Designing an antibody Fv against acyl carrier protein

The target is an acyl carrier protein, from a family that carries growing acyl chains between enzymes. Its site spans helices and adjoining loops, mixing charged and hydrophobic side chains.

Target sequence: MKENILDDLIAFLYRETRGYEVVISEDTEIESDLGVTGDDGEELICKFAKIYNVDITNFYFTKYFYPESMTSYHSNDVKVLKVRDLLNAVKAGKLNDDIIGK

Starting design: VH: EVQLVESGGGLVQPGGSLRLSCAASGFTFSKYIMNWVRQAPGKGLEWVGEINKKSRGYTTHYAESVKGRFTISRDDSKNSLYLQMNSLKTEDTAVYYCARESSEETESGSFTYYFDPWGQGTTVTVSS VL: DIVMTQTPLSLSVTPGQPASISCKSSQSVEDNTGIYLLNWVLQKPGQSPQRLIYEASTRDSGVPDRFSGSGSGTDFTLKISRVEAEDVGVYYCMQDYLGFTFGQGTKLEIK

A model of the two together, with the target as the first chain:
């Protein structure tokens, strides 16, 4: 396990999102800055959880990622998920609404 | 049965343009990152660039050697990948492959990323 | 970019003899669990590249046990314990830690 969890998480995010032209930091937004939406959000979080041993039982994907098929409703209600939230989830061993945004 | 077939290679003069196509079949094309890789005569493999899925905004990334001159695009309704090559140089002479990027969870709990399948390649010759 | 440097670039081997190929990365390819995201790929004449080794030392499915990979830090080695005629081709190391980069390739020929 690397001593700097944040550096490792940033490398993971570069691998998964291919956002090489974005300078990834704790404030980086997973959807809007890295372009992760819909089923890709689920795939990313599932991979994250497996790699970092994070419990996602109470993480609700539709709160944080636009559905790909939303055509008639402008869904601006999705909540922001930041790199900091993933970092805190690694430290807590779980990702849920109580962790996100702290 | 999973196949990638490149086309559009040929002879072009320096400074010219060429557009390559890659036709995909046997898999759900829209769910994969697609890549171009080239091999100059007598040289090794060189990654050229990638294009992401629609859900990630079709973002693209390029090797420094081609940045600003090459453009990757895709049409998911036609299961097709494209490489637009502008301002061609003699060092762009190569066989160009399209490749599907695949991933697999390993027994170590990590993920491994690889190209499978590759196309057969299409030859681009840039010569005066 | 992570630069992968292979030596030698060409290797001529008598059948039945061992072969060894080195690869050095310009920076770490180690993930958060200590696994090296380093691959060995063989391109046989007229064929598409095929992966032999992933995670520095794990053989891909169907790869003969005469192929072995090893390494630590930034230095990696592919060994073939007994070279056979079907092993001819160009061997690449490739990292998949941050994007994809290939080494220059090592052409293996039979004497």
């Amino acid at each position: 396990m690397k001593e700097n969890i944040l550096d490792d998480l940033i490398a993971f995010l570069y691998r998964e999102t291919r956002g090489y032209e974005v300078v990834i930091s704790e404030d980086t937004e997973i959807e809007s800055d890295l372009g992760v939406t819909g089923d890709d959000g689920e795939e990313l979080i599932c991979k994250f959880a497996k790699i970092y041993n994070v419990d996602i039982t109470n993480f609700y994907f539709t709160k944080y990622f636009y559905p790909e098929s939303m055509t008639s409703y402008h869904s601006n209600d999705v909540k922001v998920l930041k790199v900091r939230d993933l970092l805190n989830a690694v430290k807590a061993g779980k990702l849920n609404d109580d962790i996100i945004g702290k | 049965e999973v196949q990638l077939v490149e086309s559009g290679g040929g002879l072009v003069q320096p400074g010219g343009s060429l557009r390559l196509s890659c036709a995909a079949s046997g898999f759900t094309f829209s769910k994969y990152i697609m890549n171009w890789v080239r091999q100059a005569p007598g040289k090794g493999l060189e990654w050229v660039g990638e294009i992401n899925k629609k859900s990630r905004g079709y973002t693209t990334h390029y090797a420094e050697s081609v940045k600003g001159r090459f453009t990757i695009s895709r049409d998911d309704s036609k299961n097709s990948l494209y490489l637009q090559m502008n301002s061609l140089k003699t060092e762009d002479t190569a066989v160009y492959y399209c490749a599907r990027e695949s991933s697999e969870e390993t027994e170590s709990g990590s993920f491994t990323y690889y190209f499978d399948p590759w196309g057969q390649g299409t030859t681009v010759t840039v010569s005066s | 970019d992570i630069v992968m440097t292979q030596t030698p670039l060409s290797l001529s081997v008598t059948p039945g003899q061992p072969a060894s190929i080195s690869c050095k990365s310009s920076q770490s390819v180690e993930d958060n669990t200590g696994i090296y995201l380093l691959n060995w790929v063989l391109q046989k004449p007229g064929q598409s590249p095929q992966r032999l080794i992933y995670e520095a030392s794990t053989r891909d499915s169907g790869v003969p046990d005469r192929f072995s990979g090893s390494g630590s830090g930034t230095d990696f080695t592919l060994k073939i314990s007994r070279v056979e005629a079907e092993d001819v081709g160009v061997y690449y190391c490739m990292q998949d830690y941050l994007g994809f980069t290939f080494g220059q390739g090592t052409k293996l020929e039979i004497k």

Binder residues are marked VH or VL, and unmarked residues belong to the target. Numbering is sequential along each chain. Every structure and binding outcome here comes from computation rather than measurement.

1. Problem: VH Glu101, in CDR-H3, forms a salt bridge with target Arg18. Is VH p.Glu101Gln estimated to strengthen, weaken or preserve binding? Solution: It weakens binding, by this estimate, and the starting design stays. No reliable bound structure emerges, so although glutamine lacks the charge for a salt bridge, the drop cannot be pinned on that.

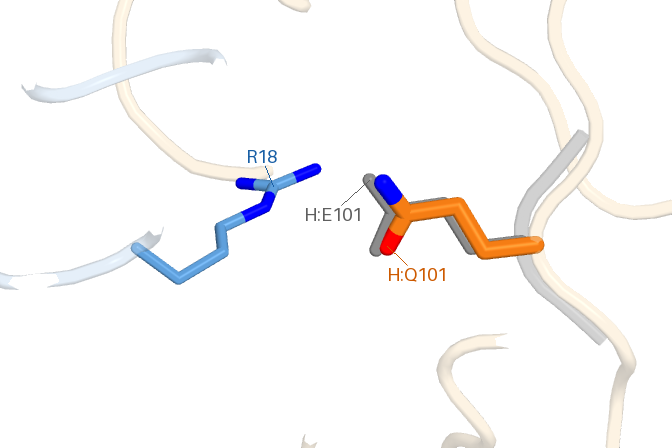
VH p.Glu101Gln, with the old side chain in gray, the new in orange and target Arg18 in blue. These views use one predicted model apiece and draw its polar contacts as dashes; a bond that most other predictions lack is treated as absent in the text.

2. Problem: VH Phe111, in CDR-H3, rests against target Lys47 and Ile51. Would VH p.Phe111Ile be predicted to bind any differently from the best design so far? Solution: Yes, more weakly, the prediction says. The mutant cannot be placed with confidence, but a smaller, branched side chain probably covers this helical patch less well than the ring. Phenylalanine stays.

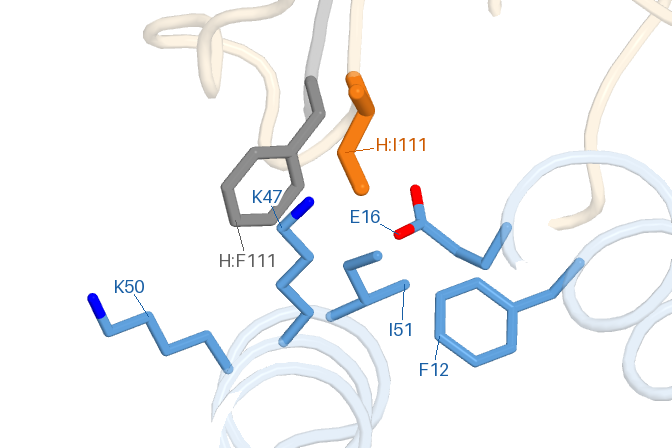
VH p.Phe111Ile with target Phe12, Glu16, Lys47, Lys50 and Ile51.

3. Problem: VH Arg56, in CDR-H2, lies against target Asp40 in a salt bridge and hydrogen-bonds to the Glu16 backbone. Is computed binding gained or reduced with VH p.Arg56Ser? Solution: Neither; predicted binding is essentially unchanged. Serine hydrogen-bonds to Asp40, which may compensate for the lost contacts. The substitution is not kept.

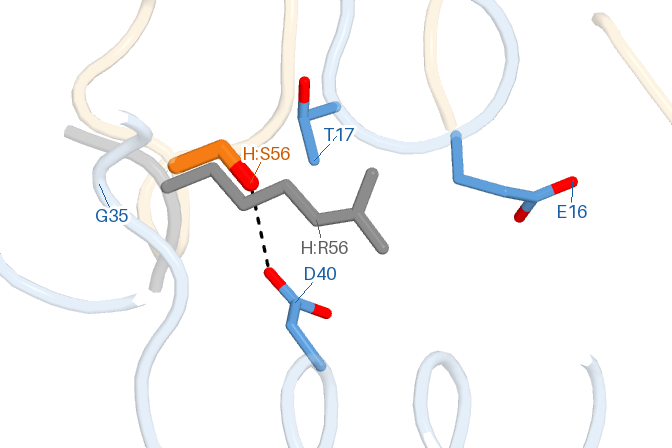
VH p.Arg56Ser with target Glu16, Thr17, Gly35 and Asp40.

4. Problem: VH Asn52, in CDR-H2, only grazes target Thr17 and Arg18. Would the VH p.Asn52Arg mutant be expected to bind less well than the best design so far? Solution: Yes, weaker binding is predicted, so asparagine stays. The bound arrangement is uncertain, though a long, positive side chain could crowd or repel Arg18.

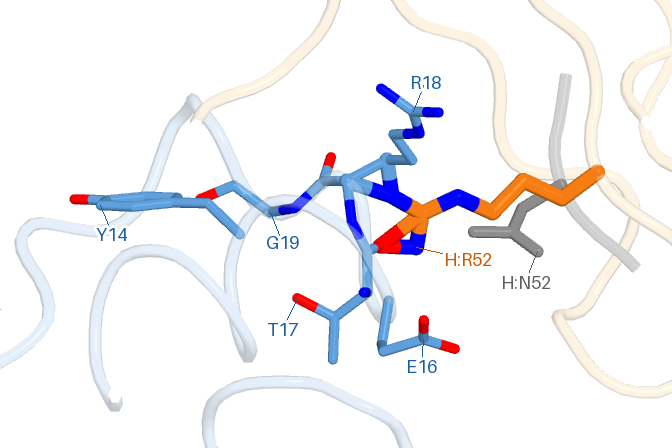
VH p.Asn52Arg with target Tyr14, Glu16, Thr17, Arg18 and Gly19.

5. Problem: VH Glu101 still pairs with target Arg18. Is VH p.Glu101Val expected to increase affinity? Solution: No; no real change is expected, and glutamate stays. Valine scarcely reaches Arg18, which now lies against VL Phe100 and no longer against VH His61. The salt bridge therefore seems replaceable, perhaps through this repacking. The contacts do not explain why glutamine fares worse.

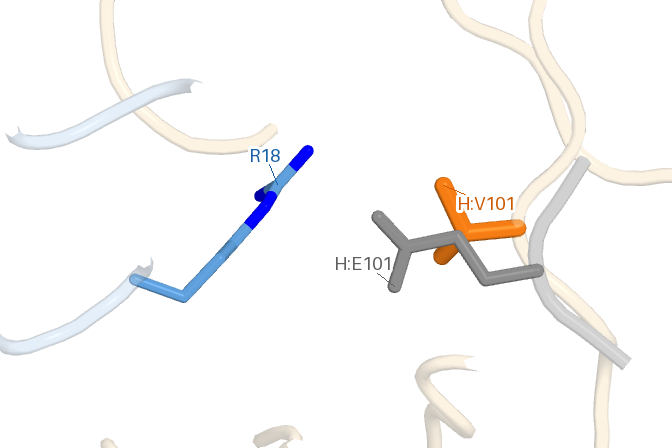
VH p.Glu101Val with target Arg18.

6. Problem: VL Glu30, in CDR-L1, hydrogen-bonds through its backbone to target Lys2. Is VL p.Glu30Arg estimated to strengthen, weaken or preserve binding? Solution: It preserves binding, by this estimate. Arginine loses that bond and only brushes Asp8. Tolerance of a charge reversal suggests that this side chain matters little. Glutamate stays.

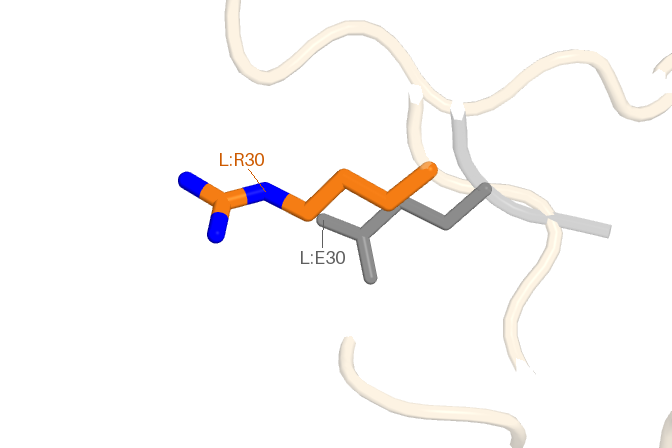
VL p.Glu30Arg, with no target residue near enough to draw.

7. Problem: VH Ile33, in CDR-H1, sits against target Arg18. Would VH p.Ile33Asp be expected to bind any differently from the best design so far? Solution: Yes, far more weakly in the prediction, so isoleucine stays. No dependable structure results. Aspartate might seem a natural partner for arginine, but it probably removes nonpolar support while adding negative charge where VH Glu50 and VH Glu101 already supply it.

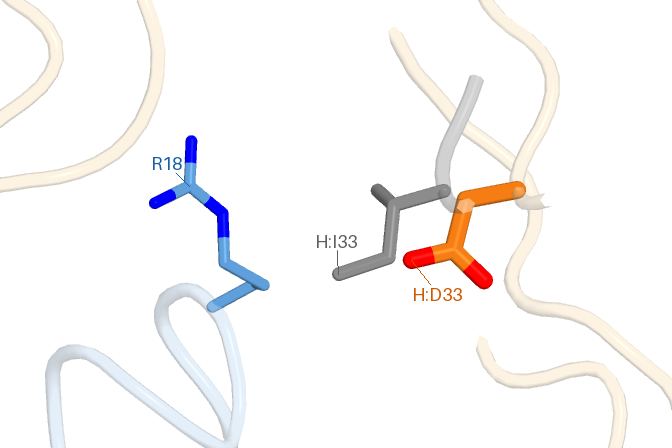
VH p.Ile33Asp with target Arg18.

8. Problem: VL Tyr97, in CDR-L3, hydrogen-bonds to target Lys2 and leans on Ala11. Is predicted binding gained or reduced with VL p.Tyr97Asp? Solution: Neither; computed binding is about the same. The aspartate only skims Arg15, but neighboring VL Asp96 gains a salt bridge to that residue, possibly offsetting the loss of the ring. Tyrosine stays.

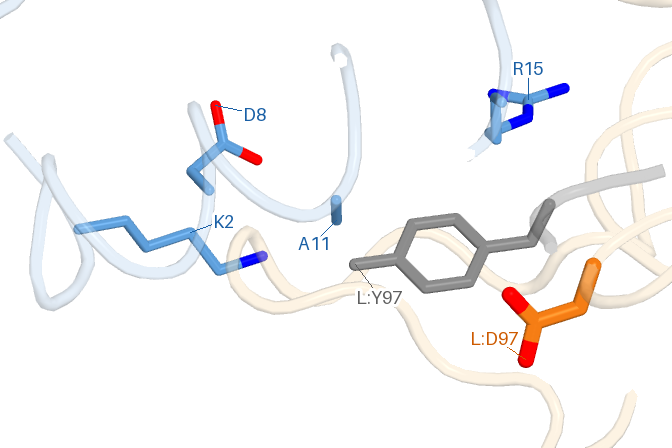
VL p.Tyr97Asp with target Lys2, Asp8, Ala11 and Arg15.

9. Problem: VH Gly109, in CDR-H3, makes glancing contact with target Ile51. Would the VH p.Gly109Asn mutant be expected to bind less well than the best design so far? Solution: No; better binding is predicted, and the substitution is carried forward. Asparagine only brushes Lys50 and Ile51, while VH Lys53 loses its salt bridge to Glu43. These contacts do not account for the gain.

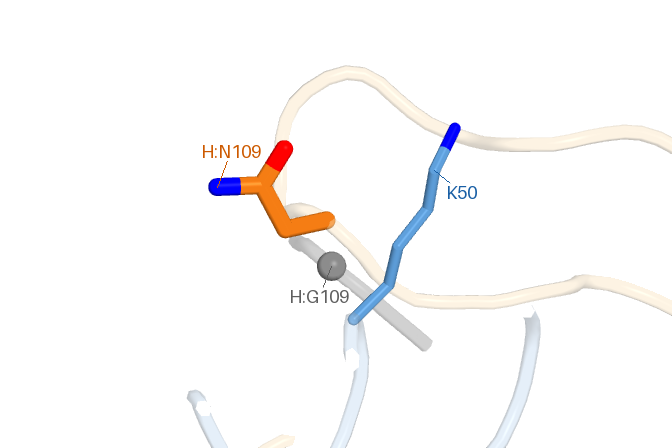
VH p.Gly109Asn with target Lys50.

10. Problem: VL Thr33, in CDR-L1, just reaches target Ile51. Is VL p.Thr33Met expected to increase affinity? Solution: No; essentially no change is expected, and threonine stays. Methionine meets Ile51 just as lightly, so its length apparently adds little packing. Elsewhere, VH Lys53 regains its salt bridge to Glu43 and VH Arg56 hydrogen-bonds to the Gly35 backbone, without evident benefit.

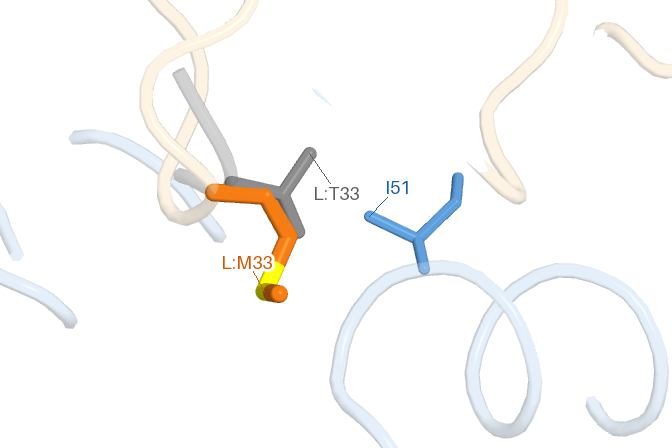
VL p.Thr33Met with target Ile51.

11. Problem: VL p.Thr33Ile replaces the same threonine at the edge of target Ile51. Is it estimated to strengthen, weaken or preserve binding? Solution: It preserves binding, by this estimate, and is not kept. Contact with Ile51 remains faint, and the same VH contacts appear as with methionine. This position seems too peripheral to reward hydrophobicity.

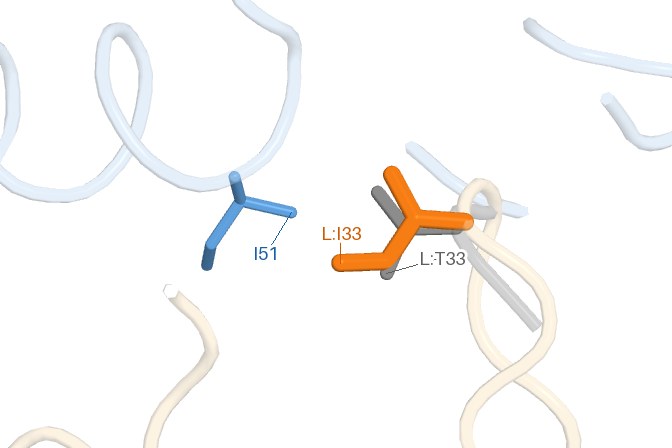
VL p.Thr33Ile with target Ile51.

12. Problem: VL Leu37, in CDR-L1, hardly meets target Arg15. Would VL p.Leu37Tyr be predicted to bind any differently from the best design so far? Solution: Yes, far more strongly, as modelled, and the substitution is carried forward. Tyrosine lies against Arg15 and hydrogen-bonds to it; its broad ring and polar tip probably suit arginine better than leucine does. Elsewhere, VH Arg56 bonds to the Gly35 backbone, VL Asn32 loses its packing against Tyr52, and VL Asp31 comes up against the like-charged Asp8.

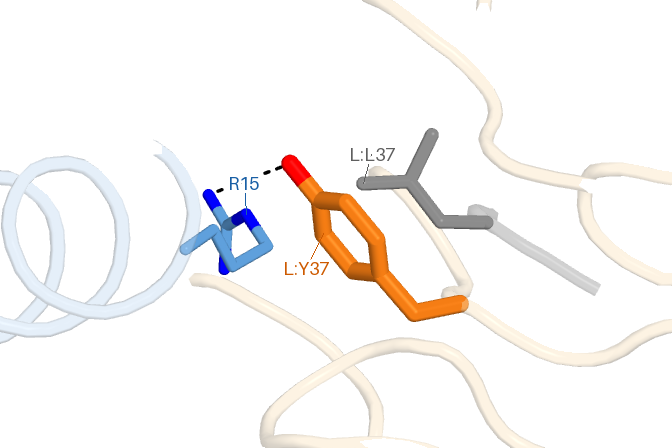
VL p.Leu37Tyr with target Arg15.

13. Problem: VH Phe111 still covers target Lys47 and Ile51. Is computed binding gained or reduced with VH p.Phe111Leu? Solution: Predicted binding is greatly reduced, so phenylalanine stays. Leucine keeps the packing against Lys47 but loses that against Ile51. Together with the isoleucine mutant, this suggests that hydrophobicity alone is insufficient and that the ring serves to span both residues.

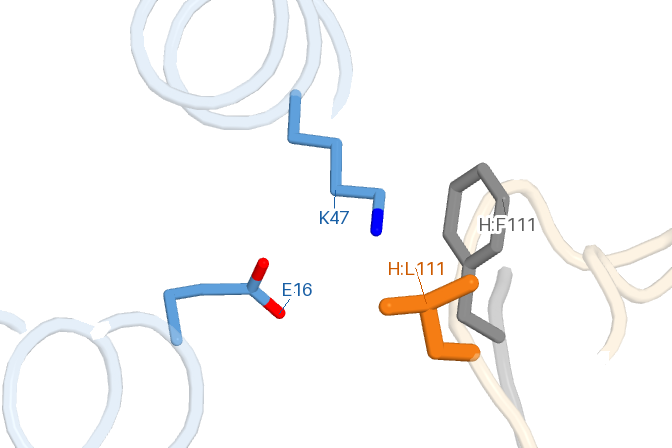
VH p.Phe111Leu with target Glu16 and Lys47, the old binder laid onto the new pose.

14. Problem: VL Asp31, in CDR-L1, presses against target Asp8, which is also negatively charged. Would the VL p.Asp31Leu mutant be expected to bind less well than the best design so far? Solution: No; better binding is predicted, and the substitution is kept. Leucine settles against Asp8, Ala11 and Phe12, probably both relieving repulsion and covering nonpolar surface. The VH Phe111 backbone gains a hydrogen bond to Arg15, while VH Tyr113 gains packing against Arg15 and a hydrogen bond to Lys47. In exchange, VL Tyr37 loses its hydrogen bond to Arg15, VL Asn32 loses one to Asp8, and VH Arg56 loses packing against Thr17.

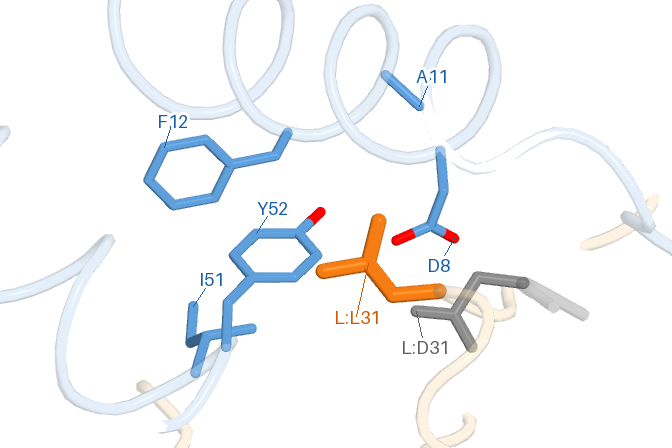
VL p.Asp31Leu with target Asp8, Ala11, Phe12, Ile51 and Tyr52.

The best design of the series combines VH p.Gly109Asn, VL p.Leu37Tyr and VL p.Asp31Leu. It is predicted to bind far better than the start, with a confidently modelled interface.

Final design: VH: EVQLVESGGGLVQPGGSLRLSCAASGFTFSKYIMNWVRQAPGKGLEWVGEINKKSRGYTTHYAESVKGRFTISRDDSKNSLYLQMNSLKTEDTAVYYCARESSEETESNSFTYYFDPWGQGTTVTVSS VL: DIVMTQTPLSLSVTPGQPASISCKSSQSVELNTGIYYLNWVLQKPGQSPQRLIYEASTRDSGVPDRFSGSGSGTDFTLKISRVEAEDVGVYYCMQDYLGFTFGQGTKLEIK

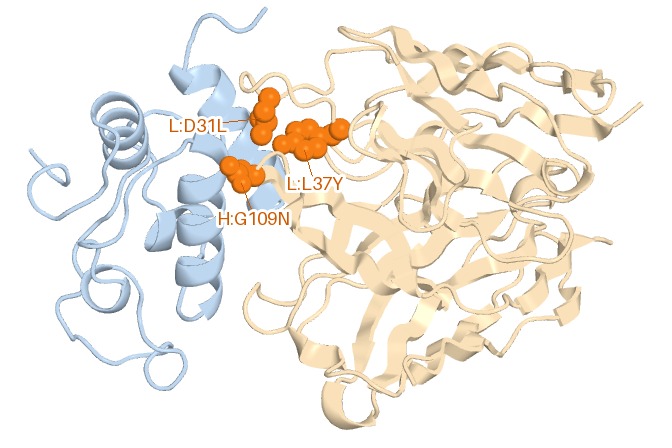
The final complex, with the target in pale blue, the binder in pale orange and side chains that differ from the start as orange spheres.

What does this target want from a binder? The predictions favor side chains that lie against its long basic residues and the nonpolar patches nearby: phenylalanine at VH 111 across Lys47 and Ile51, tyrosine at VL 37 against Arg15, leucine at VL 31 over Ala11 and Phe12, and isoleucine at VH 33 near Arg18. They also favor asparagine over glycine at VH 109, for unclear reasons.

Complementary polar groups complete the modelled interface. VH Glu50 and VH Glu101 pair with Arg18, VH Lys53 with Asp40, VH Glu105 with Lys50 and VL Asp96 with Arg15, while VH Tyr113 hydrogen-bonds to Glu16 and Lys47. Most of these are untested, and a visible contact need not be essential: VH 56, VH 101, VL 30 and VL 97 each tolerate a very different side chain.

The predictions disfavor isoleucine or leucine at VH 111, aspartate at VH 33 or VL 31, arginine at VH 52 and glutamine at VH 101. Extra hydrophobic bulk at VL 33 brings no expected gain.